Minibinder design against a bacterial DUF4145 domain-containing protein

The site on this DUF4145 domain-containing protein is a long, largely hydrophobic surface that runs across helices, loops and strands, with charged and polar groups scattered along it. A binder has to cover the nonpolar side chains without stranding the polar ones away from water or a hydrogen-bonding partner.

Target sequence: MDLSPEFKSGRFQCPHCKIASQQTWFDVDSSSEAANKILSHVFYDYRTKIKDYQQNAISAFISELELANERHMPEFVPDGFSVATCSTCSEISLWVNEKIVFPKQTAVAPPNEDMEQDIRDLYTEASTIVIDSPKGATALLRLALQLLLKQLGKSGKNINNDIKELVSEGLSPKIQKALDLLRVVGNNAVHPGQIDLEDGRDIALKLFHVLNFIADEMISKPKELDLLYADVVPEETQKHINERDGK

Starting minibinder, 67 residues: SALEEFKRRLTKYLIPYVYEQIDKILEEDDDGDEEAFISGLKELYFEVVRIIYITYIRFFLYVILRR

Co-folded model of the target and the binder:
């Protein structure tokens, strides 16, 4: 079952709190239903004060409402806006023409959790603006990459040289080629301000993957191996191994 | 919540407005002009829909923009 946000679904993963939650919809149809209930309530108060032909006209009007307003409603009421309210956090999402427009959706994977907070913040900011400002997203991701290289003990000032060092330490050399093809490093490198809209979008989307790949290979996988080793080898035995190996 | 404040403002302002408009429609009704009466009802209905829909969307957009 796909829990991604879906127009008019009664349950999906909330784009604010990320919990799969019941969603209550408000749109022109629910506004029409509310108007009908209000008018029906008010007309009930007048039921003893109206003439027979007025009663008949009201009944015919109500019948028309029940049958038909989809075709006529756009002539009198703008439509295309819908609001879903999350039952868990009470935040809303705004939908225009069946597409969510607030909060902004991204197809970008979340940042690797082992990245330092400032890196994750830049990554997340880039993910929220990439559709509207690809140049801005690319600039944020270049900065995030520099900070990630710094987290890995590299200079953070020369991406090309820092990546070469990581390749010598086991990172796939294809990452170097990918950054060159994305025009981040090497002879084809460009400043973010020189990138056109479509190029910037493509560069930014692939940089998200590159950042996560580097963090996975150089931080997360080594950390998982260290934790596995600690779980398998008792601390007393680890001391003996380290002393034997010159540690 | 924003929804509860929206409901409160609707109750305070919209419902009295509807009563006032119906009084006006009944007072202005000509002897047996059913088409004019129905037209008045239709106008009021669509106005009420418009008020509910647009006011709700505008209110929430205001809340979003103030963040």

All structures and outcomes here are computed predictions, with no experimental confirmation. Each trial makes one or more substitutions in the parent sequence, meaning the best design so far, and is compared with it.

Trial 1. Introduced into this binder, F46K and Y56N are a large setback for predicted binding. Both lie in the binder's second helix. F46 rests against target M73 and F76, whereas lysine keeps only F76 and brings a charge to a nonpolar patch. Binder Y56 lies against target F26 and V83, and asparagine trades that packing for a hydrogen bond to target S31. Lost hydrophobic cover is a plausible cause, though neither substitution can be blamed separately. Both are discarded.

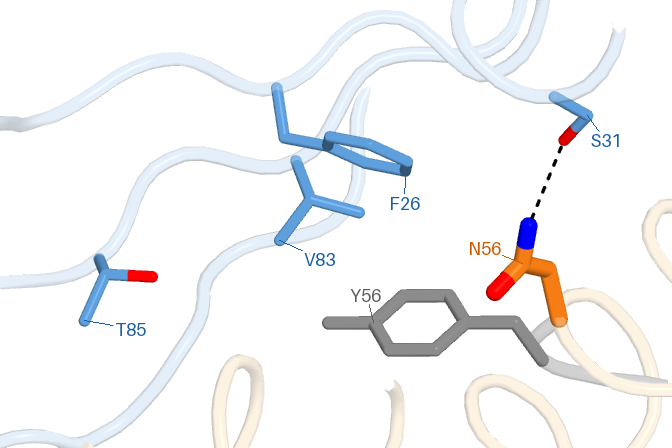
Binder Y56N near target F26, S31 and V83, with the old side chain in gray, the new one in orange and target residues in blue. Each close-up shows one of several predicted models, with close polar atoms joined by dashes; the text goes by what most predictions agree on, which may be fewer bonds.

Trial 2. Against the target, the I22M and Y53F variant is predicted to perform on par with the parent sequence. In the binder's first helix, methionine meets target V42, F43 and Y46, as isoleucine does. In the second, phenylalanine gives up the hydrogen bond from binder Y53 to the backbone of target F81 but stays among target D27, V28, V77, P78 and F81. The hydroxyl therefore appears dispensable. Neither substitution is kept.

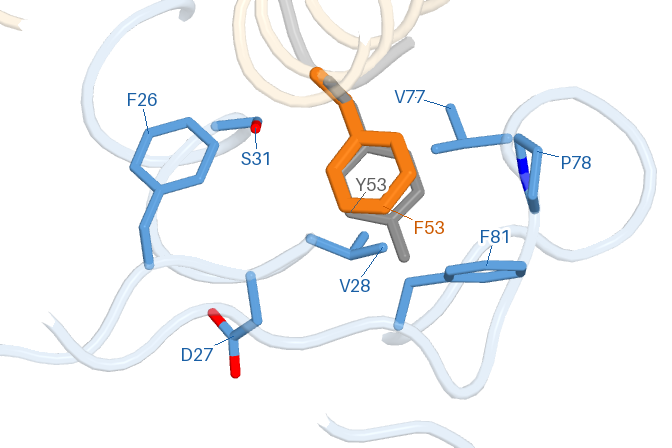
Binder Y53F among target D27, V28, V77, P78 and F81.

Trial 3. For the L41M variant, modelled affinity stays level with that of the parent sequence. Binder L41, in the second helix, touches target F43, I58 and F61, while methionine retains only F43. The position seems to tolerate a looser hydrophobic fit. Leucine stays.

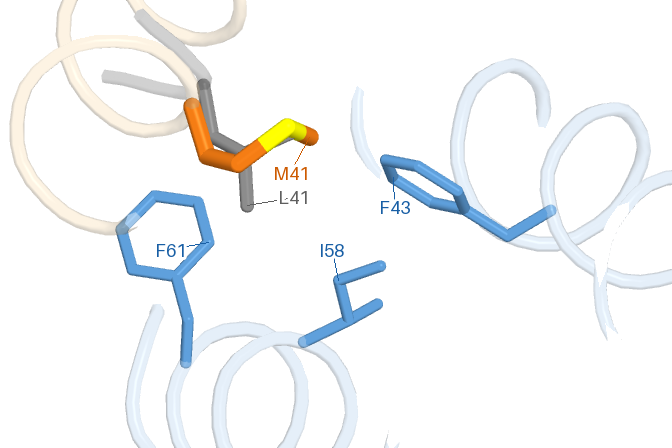
Binder L41M beside target F43, I58 and F61.

Trial 4. R67V leaves predicted affinity as it is. The arginine at the binder's C-terminus only grazes target F102, and valine makes no lasting contact, so there is probably little to lose. The substitution is not carried forward.

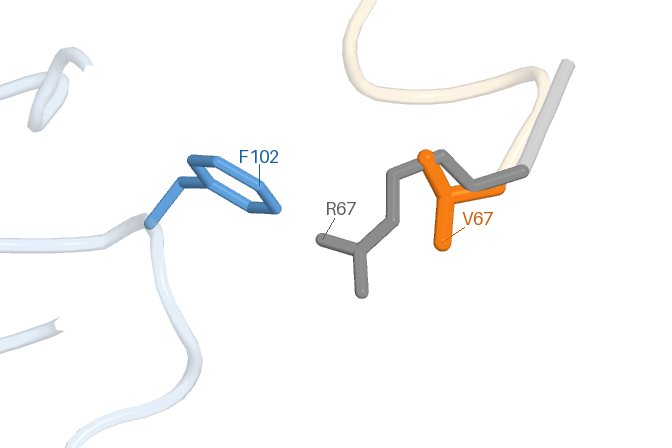
Binder R67V with target F102.

Trial 5. Introduced together, L41V and F46M are a neutral change for computed binding. Valine keeps target F43 and F61 but no longer reaches I58. Methionine covers target M73 and F76, as phenylalanine does. Both replacements are nonpolar, which may be why the pair is tolerated. The parent sequence is unchanged.

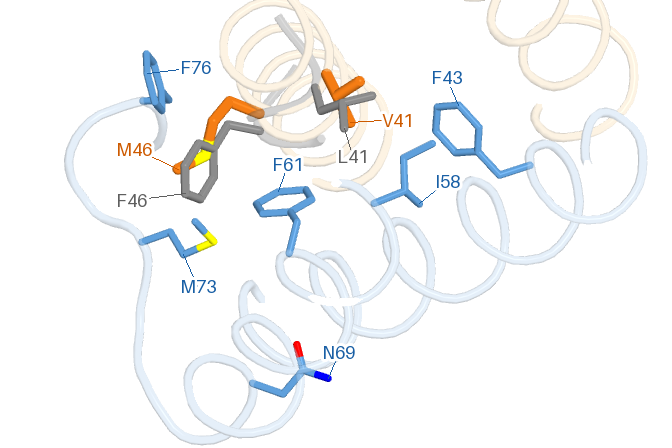
Binder L41V and F46M with target F43, I58, F61, M73 and F76.

Trial 6. The Y53R variant is predicted to perform far worse than the parent sequence. The binder's tyrosine nestles between the target segments around V28 and P78 and hydrogen-bonds to the backbone of target F81. Arginine only brushes this pocket. Nearby, binder Y45 loses its hydrogen bond to target S32, and binder V49 loses target S31 and S32. A flexible, charged side chain is probably a poor replacement for a ring in these largely nonpolar surroundings. Tyrosine is retained.

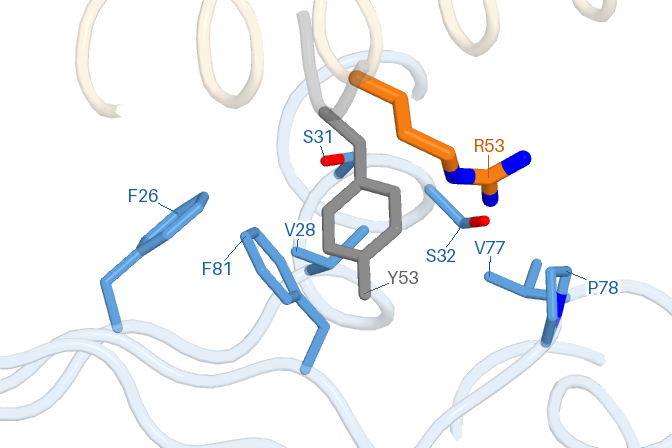
Binder Y53R near target V28, S31, S32, V77, P78 and F81.

Trial 7. For the D23S and F46W variant, expected affinity falls. Binder D23, in the first helix, hydrogen-bonds to and lies against target Y46, which serine scarcely reaches. Tryptophan still contacts target M73 and F76, while binder I54 loses target P78. The missing hydrogen bond or the bulkier ring could be responsible, and this trial cannot separate them. Both substitutions are dropped.

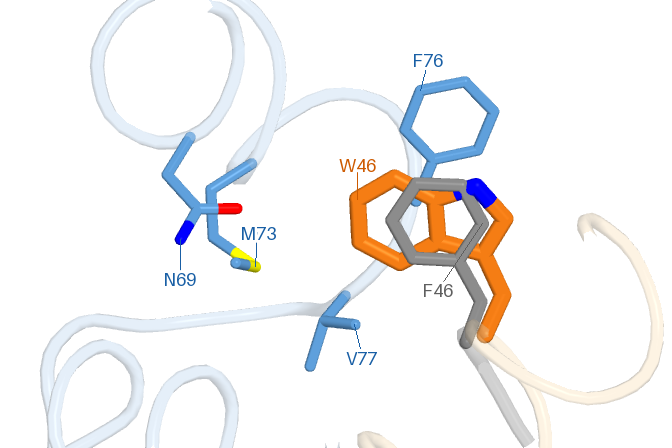
Binder F46W beside target N69, M73, F76 and V77.

Trial 8. Y53K weakens predicted affinity for the target. Lysine lies along target V28, S31 and V77 but gives up the rest of the tyrosine's contacts, including the hydrogen bond to the target F81 backbone. Binder Y56 gains a hydrogen bond to the backbone of target F26, while binder Y45 loses its bond to target S32. The lysine's carbon chain seems to replace only part of the ring's packing, and the substitution is not kept.

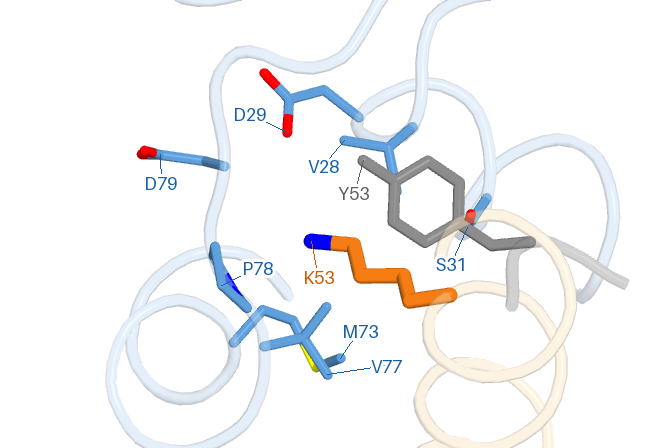
Binder Y53K among target V28, S31, V77, P78 and D79.

Trial 9. Introduced into this binder, I64V is neutral for modelled binding. Near the end of the second helix, isoleucine touches the target strand residues I92 and F102, and the shorter valine keeps only F102. Full coverage at this end of the interface appears unnecessary. Isoleucine stays in the parent sequence.

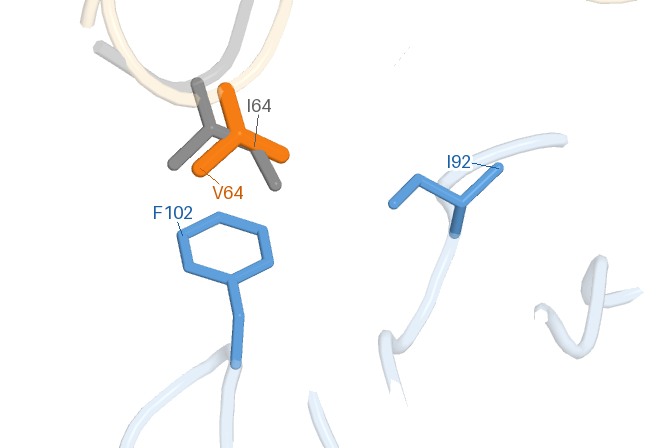
Binder I64V with target I92 and F102.

Trial 10. Against the target, the Y56H variant is predicted to perform better than the parent sequence. Histidine holds on to target F26 but loses the tyrosine's contact with target V83. Elsewhere, binder L14 and I15 now meet target I38, and binder Y45 meets target M73. The local contacts alone do not explain the gain, although a smaller ring may let the helices settle differently while still covering target F26, which asparagine does not do in trial 1. Y56H enters the parent sequence.

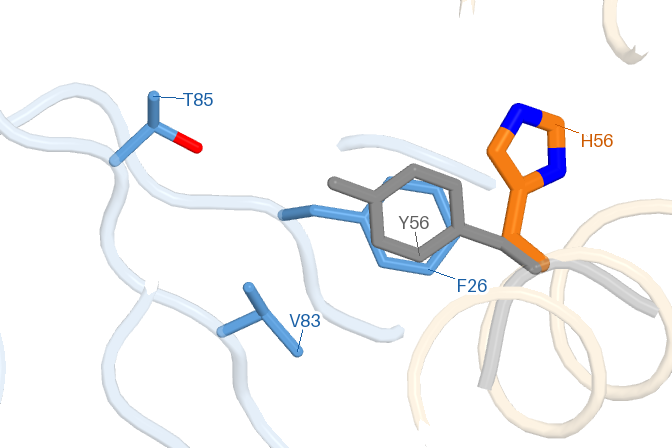
Binder Y56H near target F26, V83 and T85.

Trial 11. For the P16N and F60Y variant, computed affinity stays level with that of the new parent sequence. Neither proline nor asparagine at binder position 16, in the first helix, has a persistent target contact. At position 60, in the second, tyrosine covers target F26, V83 and I92 just as phenylalanine does, so its hydroxyl seems to add little. Neither substitution is adopted.

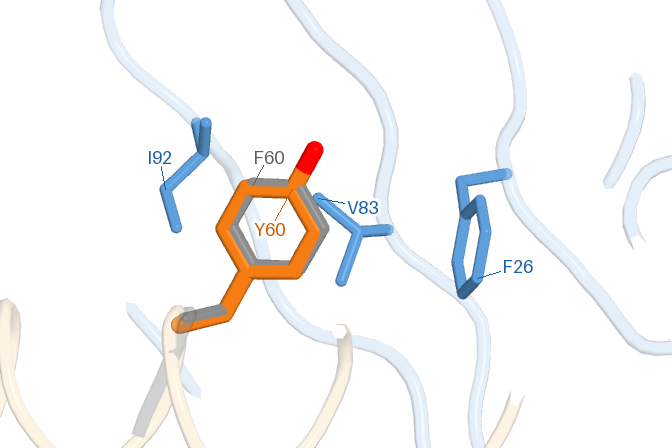
Binder F60Y beside target F26, V83 and I92.

Trial 12. I22M and Y53F, now made alongside H56, leave predicted affinity unchanged. Methionine keeps target F43 and Y46 but loses V42. Phenylalanine stays against target F26, D27, V28, V77 and P78, while the contacts with target D79 and F81 disappear, hydrogen bond included. As in trial 2, the ring appears to matter more than its hydroxyl. The pair is set aside.

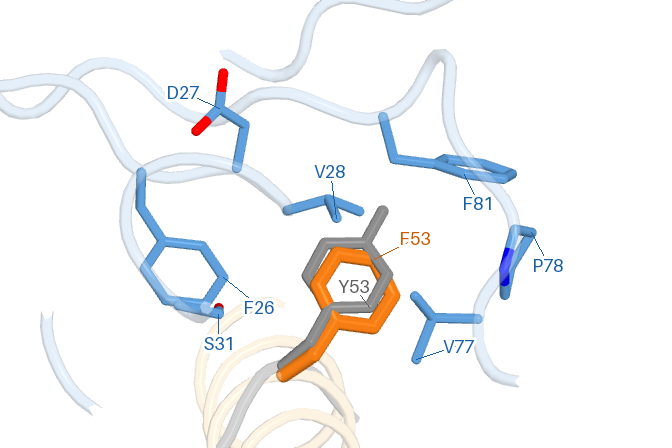
Binder Y53F with target F26, D27, V28, V77, P78 and F81.

Trial 13. Introduced together, L41M and R67K are a neutral change for predicted binding. Methionine remains on target F43 and I58 but leaves F61. In this parent sequence, binder R67 forms a salt bridge with target E91, and lysine preserves it. Each substitution conserves the chemistry of its position, which probably accounts for the result. Neither is carried forward.

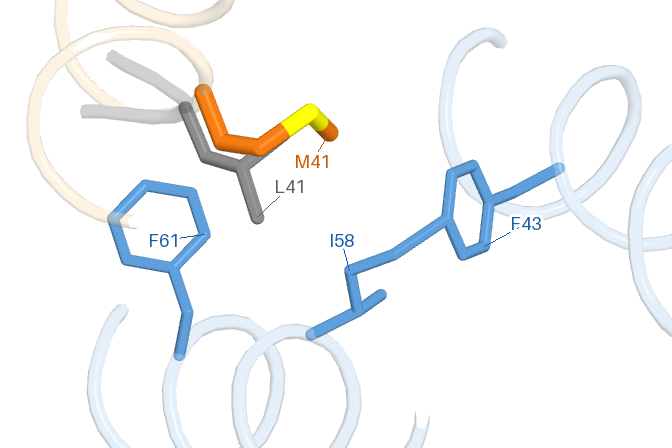
Binder L41M near target F43, I58 and F61.

Trial 14. The I38K and K42F variant is predicted to perform better than the parent sequence. Both positions are in the binder's second helix, facing a target helix. Binder I38 touches target A57, whereas lysine extends along target A60 and F61 and forms a salt bridge with E64. Binder K42 touches target F61, and phenylalanine adds target E64, L65 and A68. The charge pairing, the wider nonpolar cover or both may supply the gain, since neither substitution is tested alone. Both join the parent sequence.

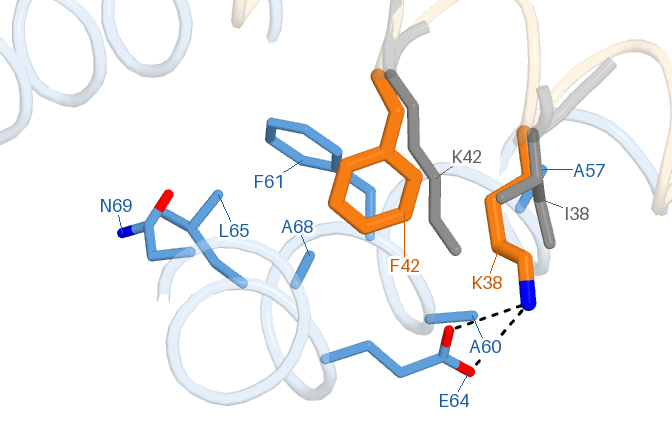
Binder I38K and K42F with target A57, A60, F61, E64, L65 and A68.

Trial 15. For the D29N variant, modelled affinity stays level. In the loop between the binder's helices, aspartate hydrogen-bonds to target Y53 and Q54. Asparagine has only a backbone hydrogen bond with target Y53, suggesting that neither the charge nor the bond to target Q54 contributes much. Aspartate is retained.

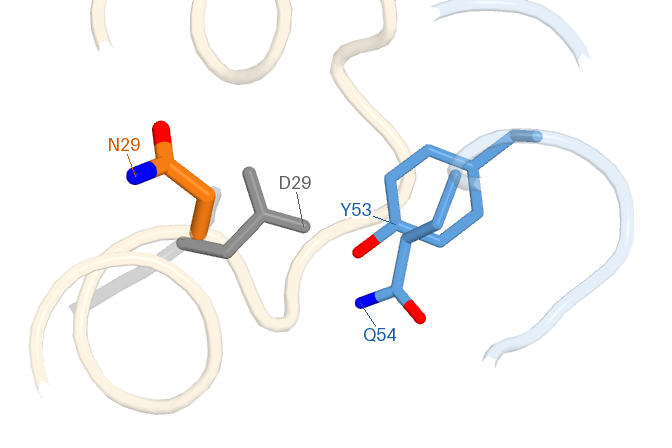
Binder D29N beside target Y53 and Q54.

Trial 16. F46M with Y53N greatly weakens predicted affinity. Binder F46 now spans target A68, N69, H72, M73 and F76, and methionine keeps only H72 and F76. Asparagine hydrogen-bonds to target S31 and touches V77 but vacates most of the tyrosine's pocket. F46M is tolerated in trial 5, which points toward Y53N as the main cause, although that trial has a different parent sequence and an accompanying substitution. Both are discarded.

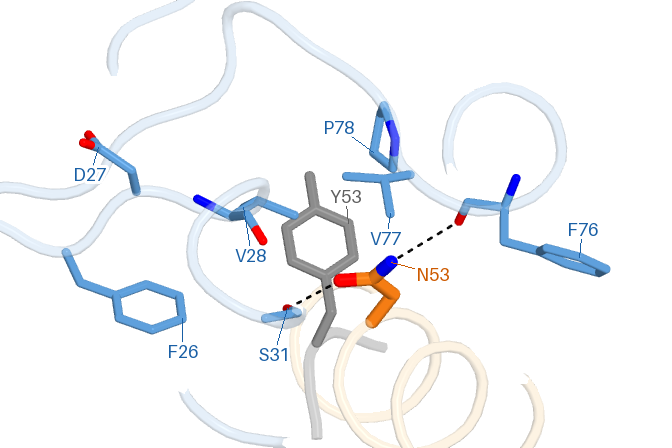
Binder Y53N among target F26, D27, V28, S31 and V77.

The best design overall carries I38K, K42F and Y56H. It is predicted to bind far better than the starting design, and its interface is modelled with confidence.

Final sequence: SALEEFKRRLTKYLIPYVYEQIDKILEEDDDGDEEAFKSGLFELYFEVVRIIYITHIRFFLYVILRR

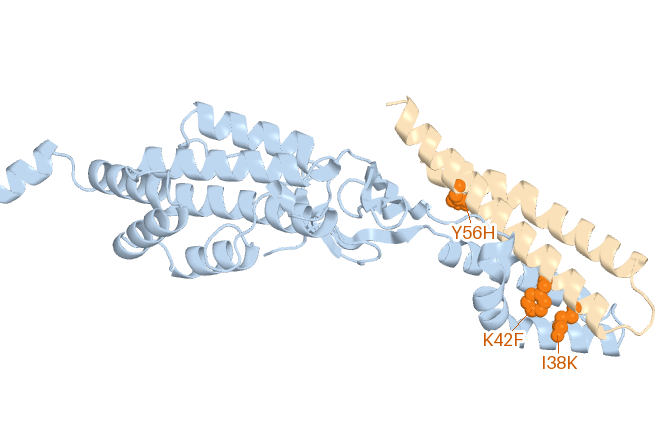
The whole final complex, with the target in pale blue, the binder in pale orange and the side chains that differ from the start as orange spheres.

For this target, the predictions favor a long hydrophobic face on the binder's second helix, with an aromatic ring at position 53 filling the pocket around target F26, V28 and V77. Tyrosine and phenylalanine both serve there. Histidine is preferred to tyrosine at binder position 56, against target F26. Lysine at 38 and phenylalanine at 42 are favored as a pair, with the lysine reaching target E64 and the ring covering target F61, L65 and A68.

Binder position 46 suits phenylalanine, and methionine is tolerated in at least one setting. Positions 22, 41, 60 and 64 accept the similar side chains tried, while 16, 29 and 67 appear insensitive to their substitutions. Binder Y19, Y45 and V49 also sit firmly in the modelled interface, but their preferences are untested.

The predictions argue most clearly against arginine or lysine at binder position 53, and probably against asparagine there too. They also disfavor F46K with Y56N, and D23S with F46W, though only as pairs. Overall, they favor keeping the target's nonpolar patches covered and placing a charge where it can reach an opposite one.